# Mutations in a minibinder against a MoaF-related domain-containing protein

The target was a MoaF-related domain-containing protein from Gammaproteobacteria, and the sequence used may represent one domain of it. Its site combined strands and loops, with hydrophobic side chains alongside acidic ones.

Target sequence: MNPQLTQLSGLRFQIDYPDFSFENQYLDEKTIVWKSINGPSMTGKDAGEEVTEQATVINLAVNQFLVSWVEESGLGVTQHLNFSSGQIHSLIRDDKNIIAETGKLTILN

Starting minibinder, 91 residues: SSGPLTPEEATRLANMMIRVGMLPGLEGVEKFMKHFSIEELEQGVERAEEILDERIAEAEQVSPEEAERAREQKREVMAKLREALRRRKAQ

Computed backbone of the complex, before any changes:
Amino acid sequence: MNPQLTQLSGLRFQIDYPDFSFENQYLDEKTIVWKSINGPSMTGKDAGEEVTEQATVINLAVNQFLVSWVEESGLGVTQHLNFSSGQIHSLIRDDKNIIAETGKLTILN
Amino acid sequence: SSGPLTPEEATRLANMMIRVGMLPGLEGVEKFMKHFSIEELEQGVERAEEILDERIAEAEQVSPEEAERAREQKREVMAKLREALRRRKAQ
Repeated sequence: MNPQLTQLSGLRFQIDYPDFSFENQYLDEKTIVWKSINGPSMTGKDAGEEVTEQATVINLAVNQFLVSWVEESGLGVTQHLNFSSGQIHSLIRDDKNIIAETGKLTILN
Repeated sequence: SSGPLTPEEATRLANMMIRVGMLPGLEGVEKFMKHFSIEELEQGVERAEEILDERIAEAEQVSPEEAERAREQKREVMAKLREALRRRKAQ
């Protein structure tokens, strides 16, 4: 069954990048909790360790969102979420570097 | 030559280390490294340098500008990985 999402509140989903996987959950329209699964995060958080962020969320179209937040470390994360295609494109950046990743989305609820 | 990781496992760890090494600062790399043994980290660092050298060689086939970006990436990433490993060994 295809989702028809226009906001993220209450959604729980998994992100699979080539070498890292995460579970994301939106507690409301802007509050995201993420955790690494199957190993440590890119910043060394333990698998299963939850981190809460306050995101800026823009609904671009049904099932498509542009999301961004700044992590405790100062890293900027920006994600294009497409629940119709099941693809995520992420940019992780600081003053000097931008890391781009493409991954897969799986809705868990 | 021989270590605790298979070649496939070493490549996966190396790819993770490269991603982590692109991030700012040393704290993230140090926290990441706590999840692995020194022997695994040595194998991963060695494999990471090989991967980055392969990327430089590929970039040289594209343009001098791409090659220079790849060399700078290698310098930055390897400096962080080696310093974090040095600190881990000193603990």

In the starting design, binder helix 1 lay against target Phe20, Met42, Leu75, Ile99 and Glu101, while helix 2 met the target loop running from Pro40 to Asp46. Each variant was made from the running best, initially this design, and compared with it. All structures and effects on binding came from a predictive model, and none was measured.

## 1. Leu23 to Tyr and His35 to Phe

Mutating Leu23 to Tyr in helix 1 and His35 to Phe in helix 2 was predicted to be strongly deleterious. Leu23 had rested on target Met42, Leu75 and Ile99, and His35 had hydrogen-bonded to target Asp46 and the Gly44 backbone. The variant could not be placed reliably. Tyrosine may have crowded the hydrophobic patch, and phenylalanine cannot supply those hydrogen bonds.

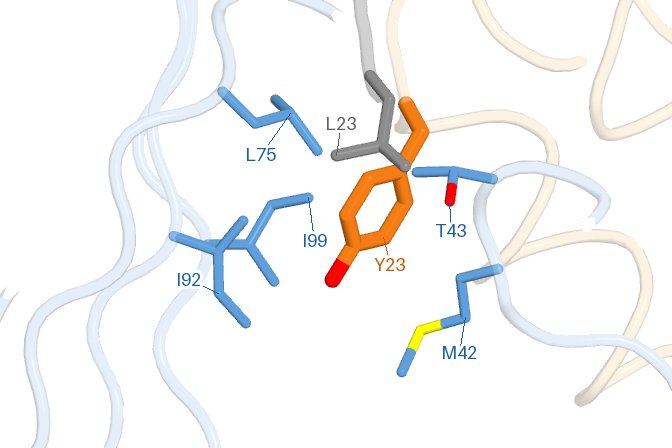
Leu23 to Tyr, with the old side chain gray, the new one orange, and target residues including Met42, Leu75 and Ile99 blue. Each close-up shows one of several predicted models, with close polar atoms joined by dashes; the text goes by what most predictions agree on, which may be fewer bonds.

## 2. Lys31 to Arg

Lys31 to Arg, in helix 2, was predicted to be neutral and was not kept. Lysine had only grazed target Thr43 and Gly44. Arginine lay against target Gly44 and Lys45 and formed a salt bridge with target Glu49, but repulsion from that lysine may have offset the attraction.

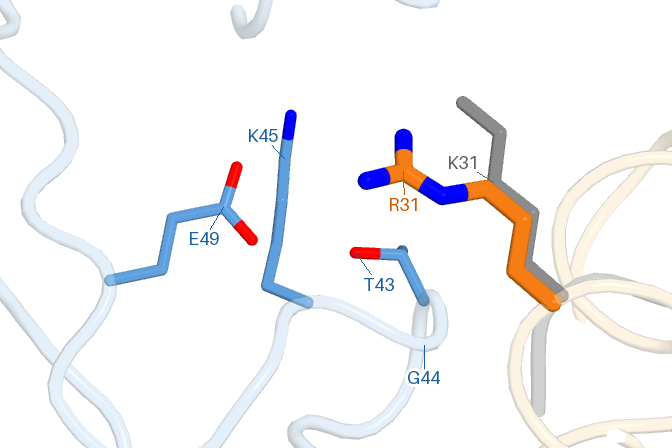
Lys31 to Arg beside target Thr43, Gly44, Lys45 and Glu49.

## 3. Met22 to Asn and Phe36 to Ile

Met22 to Asn in helix 1, with Phe36 to Ile in the loop after helix 2, gave a large predicted loss. Met22 had covered target Ile99, and Phe36 had leaned on target Pro40. No dependable binding mode emerged. Both replacements offer less nonpolar surface, so either could have been responsible.

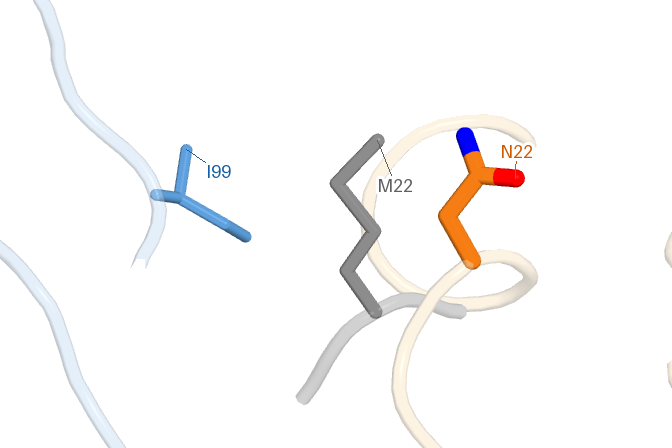
Met22 to Asn beside target Ile99.

## 4. Arg19 to Lys and Glu76 to Thr

Arg19 to Lys in helix 1 and Glu76 to Thr in helix 4 were together predicted to be beneficial, and both entered the running best. Arginine had touched target Phe20 and formed a salt bridge with target Glu101. Lysine gave up the aromatic contact but paired with both Asp19 and Glu101 of the target. This plausibly explained the gain, although position 76, which had no persistent target contact, may have contributed.

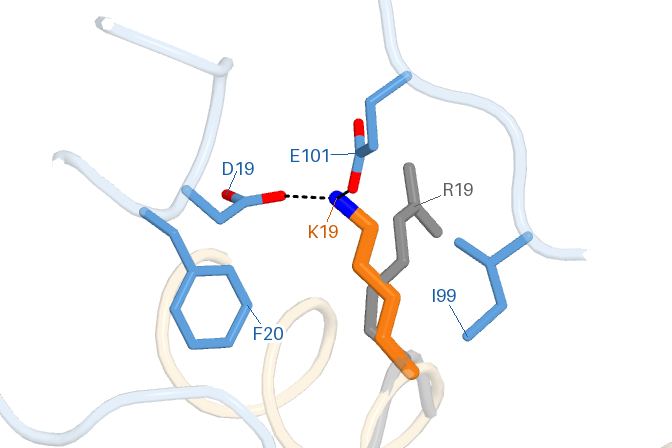
Arg19 to Lys among target Asp19, Phe20, Ile99 and Glu101.

## 5. Leu23 to Gln and His35 to Ile

The combination of Leu23 to Gln and His35 to Ile was expected to hurt. The binder adopted a different pose, with Gln23 on target Leu60, and Ile35 against target Thr78 while making a backbone hydrogen bond to target Arg93. Losing leucine's hydrophobic fit, histidine's bond to target Asp46, or both, probably undermined the original arrangement.

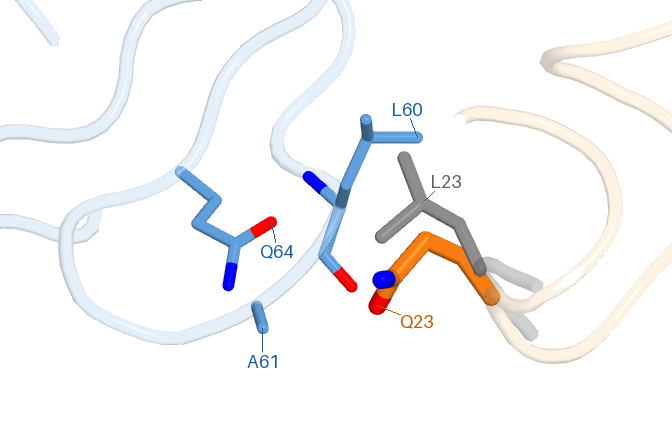
Leu23 to Gln near target Leu60, Ala61 and Gln64, with the old binder overlaid on the new pose.

## 6. Arg12 to His

On its own, Arg12 to His in helix 1 was predicted to be severely damaging. Arginine had hydrogen-bonded to the backbone of target Asp19. Histidine instead met target Leu91 in a shifted pose, and the backbone hydrogen bond between binder Met22 and target Asn97 disappeared. A long hydrogen-bond donor here appeared to help position the helix.

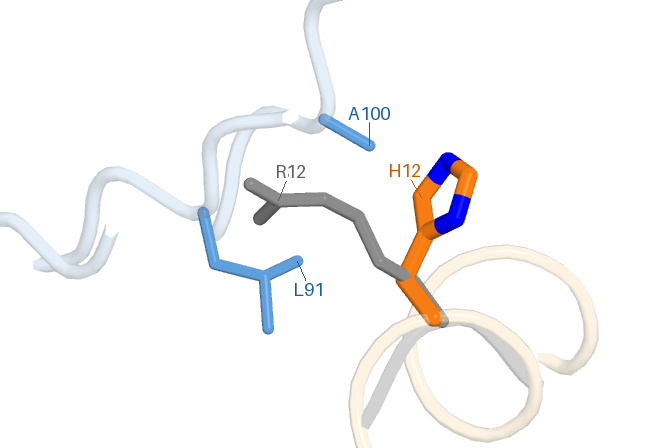
Arg12 to His near target Leu91 and Ala100, with the old binder overlaid on the new pose.

## 7. Arg12 to Tyr and Met16 to Val

With Arg12 to Tyr and Met16 to Val, both in helix 1, the design was much less likely to bind, by the model. Arg12 had bonded to target Asp19, and Met16 had lain across that residue and target Phe20. The resulting complex was too uncertain to interpret. Tyrosine lacks arginine's flexibility and charge, while valine is short and less suited to helices.

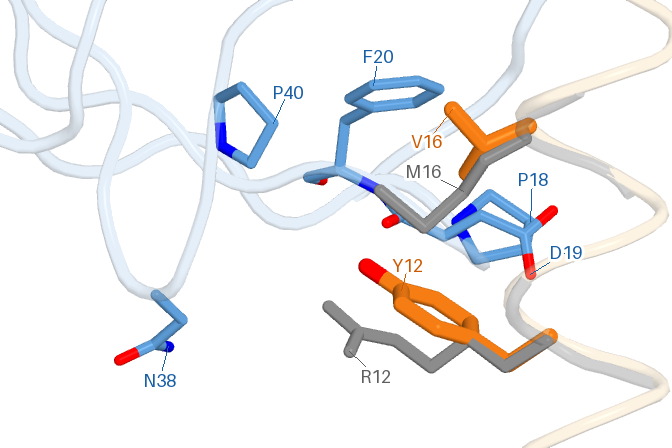
Arg12 to Tyr and Met16 to Val, overlaid on the earlier pose near target Pro18, Asp19 and Phe20.

## 8. Asn15 to Tyr and Val20 to Ile

Asn15 to Tyr and Val20 to Ile, also in helix 1, produced a large predicted loss. Asn15 had only brushed target Asp19, whereas Val20 had sat against target Met42. The model found no convincing placement. Both mutations added bulk, making crowding a possible cause.

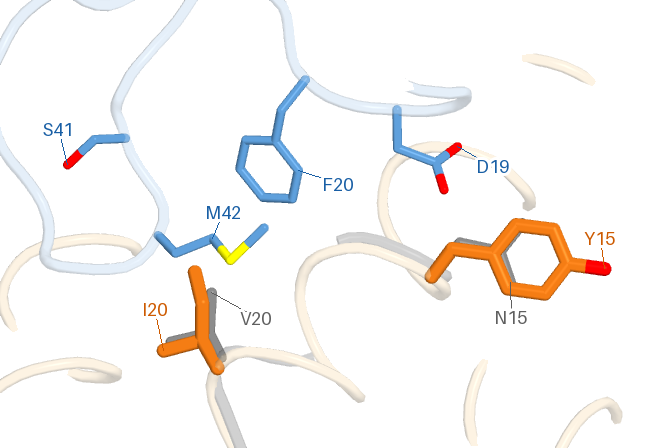
Val20 to Ile and Asn15 to Tyr, overlaid on the earlier pose near target Asp19, Phe20 and Met42.

## 9. Gln73 to Leu

Gln73 to Leu, in helix 4, was predicted to be advantageous and was carried forward. Neither side chain made lasting contact with the target, so the contacts did not explain the result. Leucine favors helices and may have stabilized the binder's own fold.

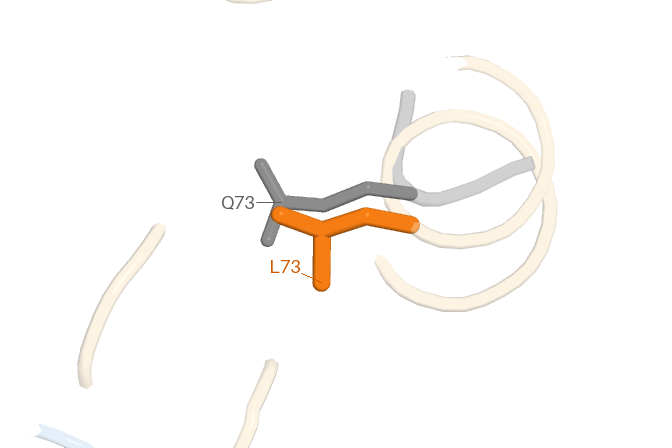
Gln73 to Leu, with no target residue near enough to be drawn.

## 10. Ala10 to Val and Lys19 to Arg

Ala10 to Val and the reversion of Lys19 to Arg, both in helix 1, were expected to hurt badly. Arginine kept the salt bridge to target Glu101 and added packing against target Phe20 and Met42, but lost the bridge to target Asp19. Binder Met22 also lost its backbone bond to target Asn97. This agreed with a preference for lysine, although Val10, which had no regular target contact, could have disturbed the fold.

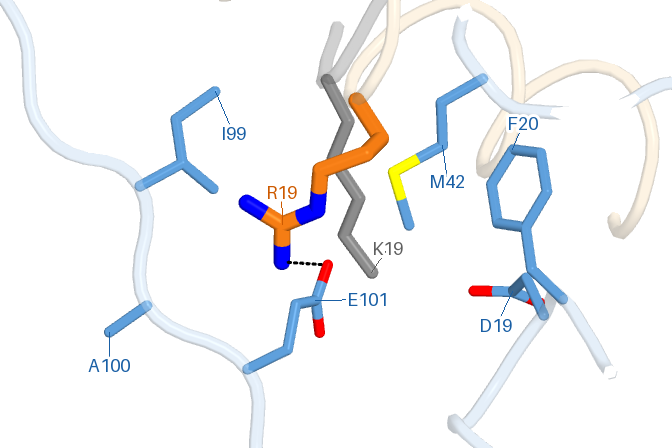
Lys19 to Arg among target Asp19, Phe20, Met42, Ile99 and Glu101.

## 11. Lys19 to Ser and Phe36 to Tyr

Pairing Lys19 to Ser with Phe36 to Tyr was predicted to be highly deleterious, and left the binder without a well-defined position. Serine is short and uncharged, so it could not reproduce lysine's salt bridges to target Asp19 and Glu101. Any cost of adding a hydroxyl to the ring that had touched target Pro40 could not be separated from this.

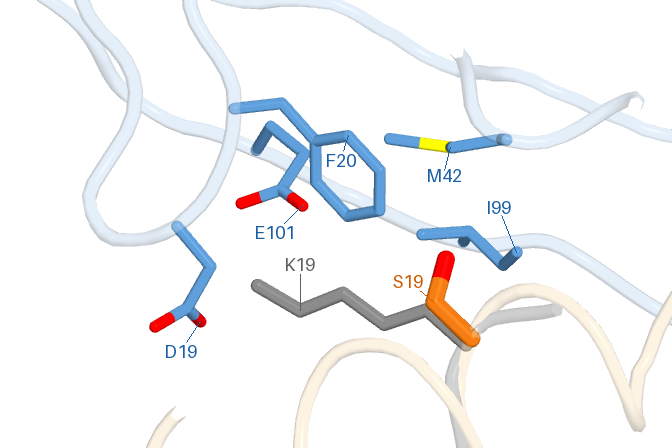
Lys19 to Ser, overlaid on the earlier pose near target Asp19, Ile99 and Glu101.

## 12. Arg12 to His and Leu23 to Val

Arg12 to His with Leu23 to Val made binding far less likely, by the model. In a different pose, His12 lay against target Ile98, Ile99 and Ala100, replacing the bond to target Asp19. Val23 left leucine's hydrophobic patch for target Leu60. Because Arg12 to His had already caused a large predicted loss alone, little could be concluded about valine.

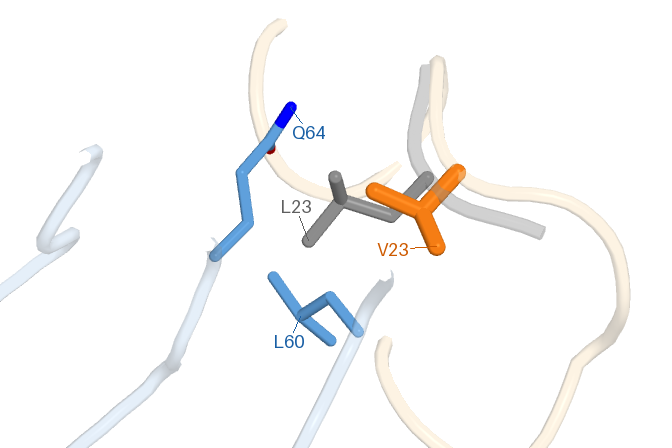
Leu23 to Val near target Leu60 and Gln64, with the old binder overlaid on the new pose.

## 13. Met22 to Gln and Lys31 to Arg

Met22 to Gln combined with Lys31 to Arg was predicted to be damaging. Gln22 preserved both the backbone bond to target Asn97 and the contact with target Ile99. Arg31 stayed on target Gly44 but approached the like charge of target Lys45. Given the neutral result of variant 2, a polar amide against isoleucine seemed the likelier liability.

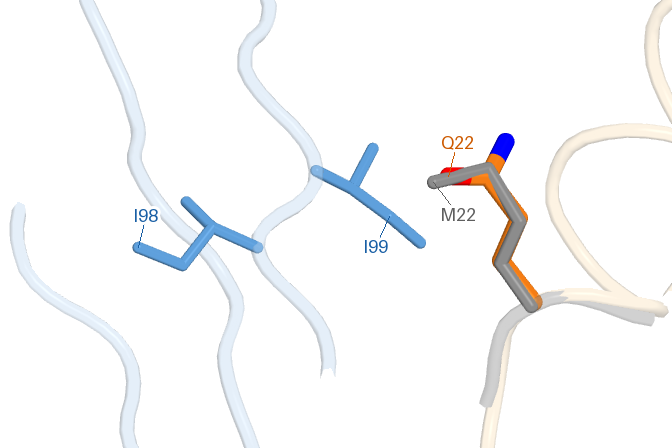
Met22 to Gln beside target Ile98 and Ile99.

## 14. Leu23 to Phe and His35 to Arg

For Leu23 to Phe with His35 to Arg, the predicted loss was large, and no trustworthy complex was obtained. Phenylalanine remains hydrophobic but may not fit leucine's place among target Met42, Leu75 and Ile99. Arginine could in principle pair with target Asp46, yet may not pack against target Pro40 as the compact histidine ring had.

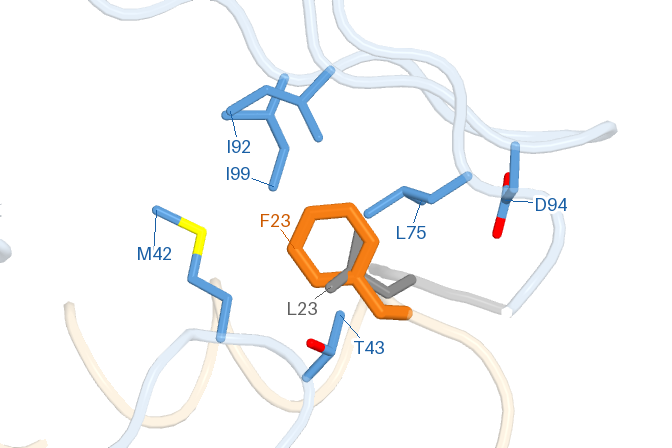
Leu23 to Phe among target Met42, Leu75, Ile92 and Ile99.

## 15. Val20 to Asp and Leu23 to Tyr

Val20 to Asp and Leu23 to Tyr were expected to hurt greatly. Both original side chains had contacted target Met42, and the variant's placement was unresolved. Burying a carboxylate against methionine is generally costly, and tyrosine may again have been too bulky.

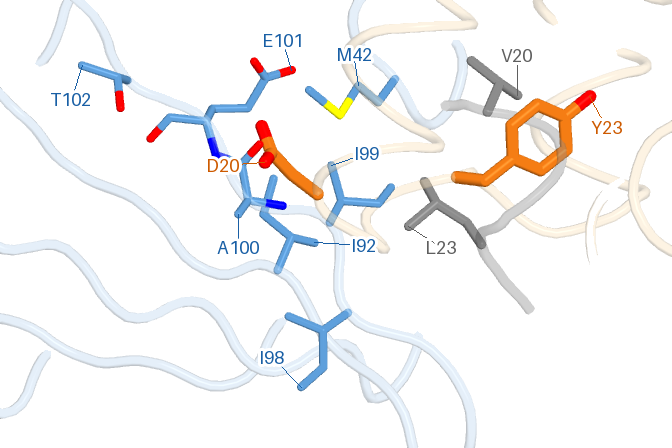
Leu23 to Tyr and Val20 to Asp, overlaid on the earlier pose near target Met42, Ile92, Ile99 and Glu101.

## 16. Met22 to Trp and Leu23 to Ile

Mutating Met22 to Trp and Leu23 to Ile was predicted to be very damaging. The original pair had shared target Ile99, and their replacements yielded no credible pose. Both new residues are hydrophobic, which suggested that size or branching mattered at one or both positions.

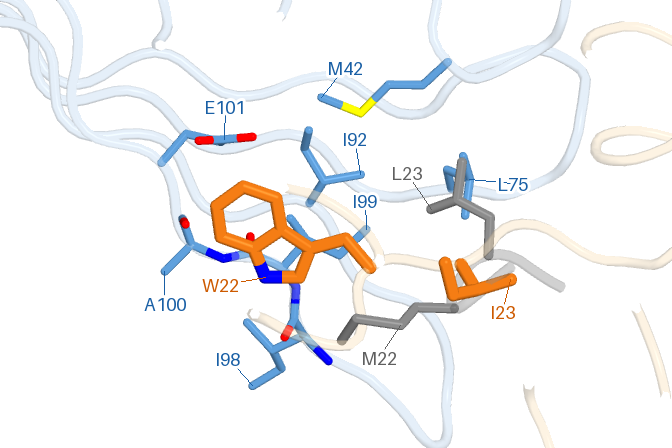
Met22 to Trp and Leu23 to Ile, overlaid on the earlier pose near target Met42, Leu75, Ile92 and Ile99.

## 17. Lys31 to Arg

Lys31 to Arg, now alone on the current running best, was predicted to be tolerated without clear benefit and was not retained. Arginine kept the contact with target Gly44 and came near target Lys45, while binder His35 gained packing against target Asp46. Since variant 13 had the same background, its predicted loss was most reasonably assigned to Met22 to Gln.

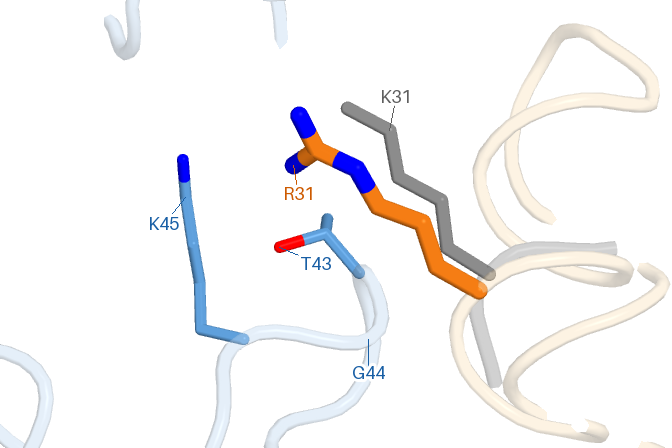
Lys31 to Arg beside target Thr43, Gly44 and Lys45.

## 18. Met16 to Gln and Pro24 to Arg

Met16 to Gln in helix 1 and Pro24 to Arg in the following loop gave a large predicted gain, and both were kept. Glutamine maintained methionine's contacts with target Asp19 and Phe20 and added a hydrogen bond to the Asp19 backbone. Arg24 touched target Thr43 and Leu75, where proline had touched target Leu75 and Asp94. Elsewhere, binder Asn15 settled against target Asp19, and binder Leu23 reached target Ile92 and Asn97. The new bond and a closer-seated helix may explain the gain, but neither mutation was tested alone.

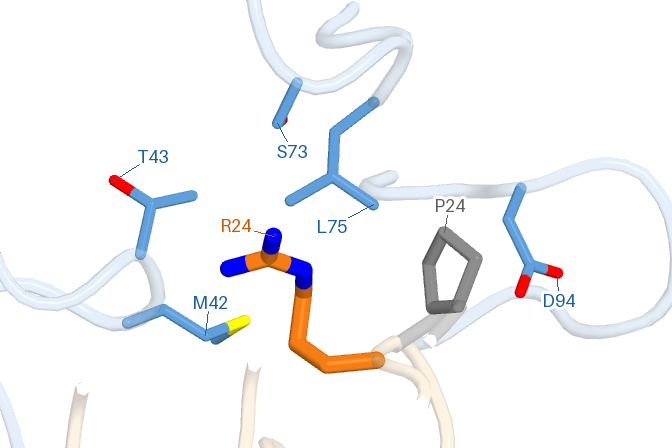
Pro24 to Arg among target Met42, Thr43, Ser73, Leu75 and Asp94.

## The final design and the target's preferences

Variant 18 was the overall best and was far more likely to bind than the starting design, by the model. It carried Met16 to Gln, Arg19 to Lys, Pro24 to Arg, Gln73 to Leu and Glu76 to Thr, and its interface was predicted with confidence.

Final sequence: SSGPLTPEEATRLANQMIKVGMLRGLEGVEKFMKHFSIEELEQGVERAEEILDERIAEAEQVSPEEAERARELKRTVMAKLREALRRRKAQ

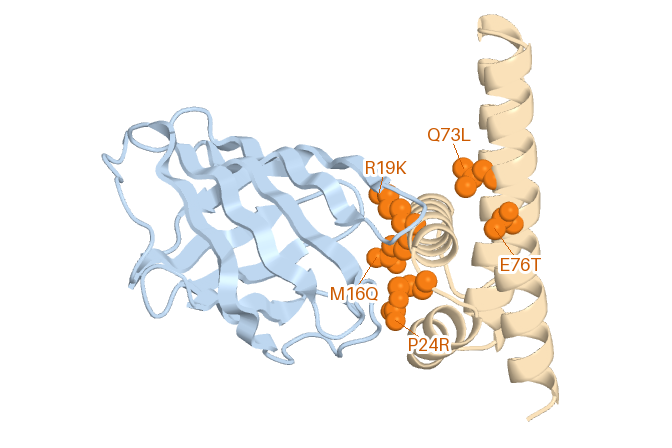
The final complex, with the target pale blue, the binder pale orange, and side chains that differ from the start as orange spheres.

The predictions favored a helix with a closely fitted hydrophobic face: Val20 on target Met42, Met22 on target Ile99, and Leu23 among target Met42, Ile92 and Ile99. Along the same helix, they favored long polar side chains, with Arg12 and Gln16 hydrogen-bonding to the backbone of target Asp19, and Lys19 bridging target Asp19 and Glu101.

Beyond that helix, the favored design placed Arg24 against target Thr43 and Leu75, and the rings of Phe32, His35 and Phe36 around target Pro40, with His35 also bonding to target Gly44 and Asp46. Binder position 31 accepted lysine or arginine, and leucine was preferred to glutamine at position 73, outside the interface.

The predictions argued most directly against histidine at binder position 12 and glutamine at 22. On the evidence of paired mutations only, they also discouraged replacing Leu23, even with another hydrophobic residue, or exchanging Lys19, Val20, His35 or Phe36.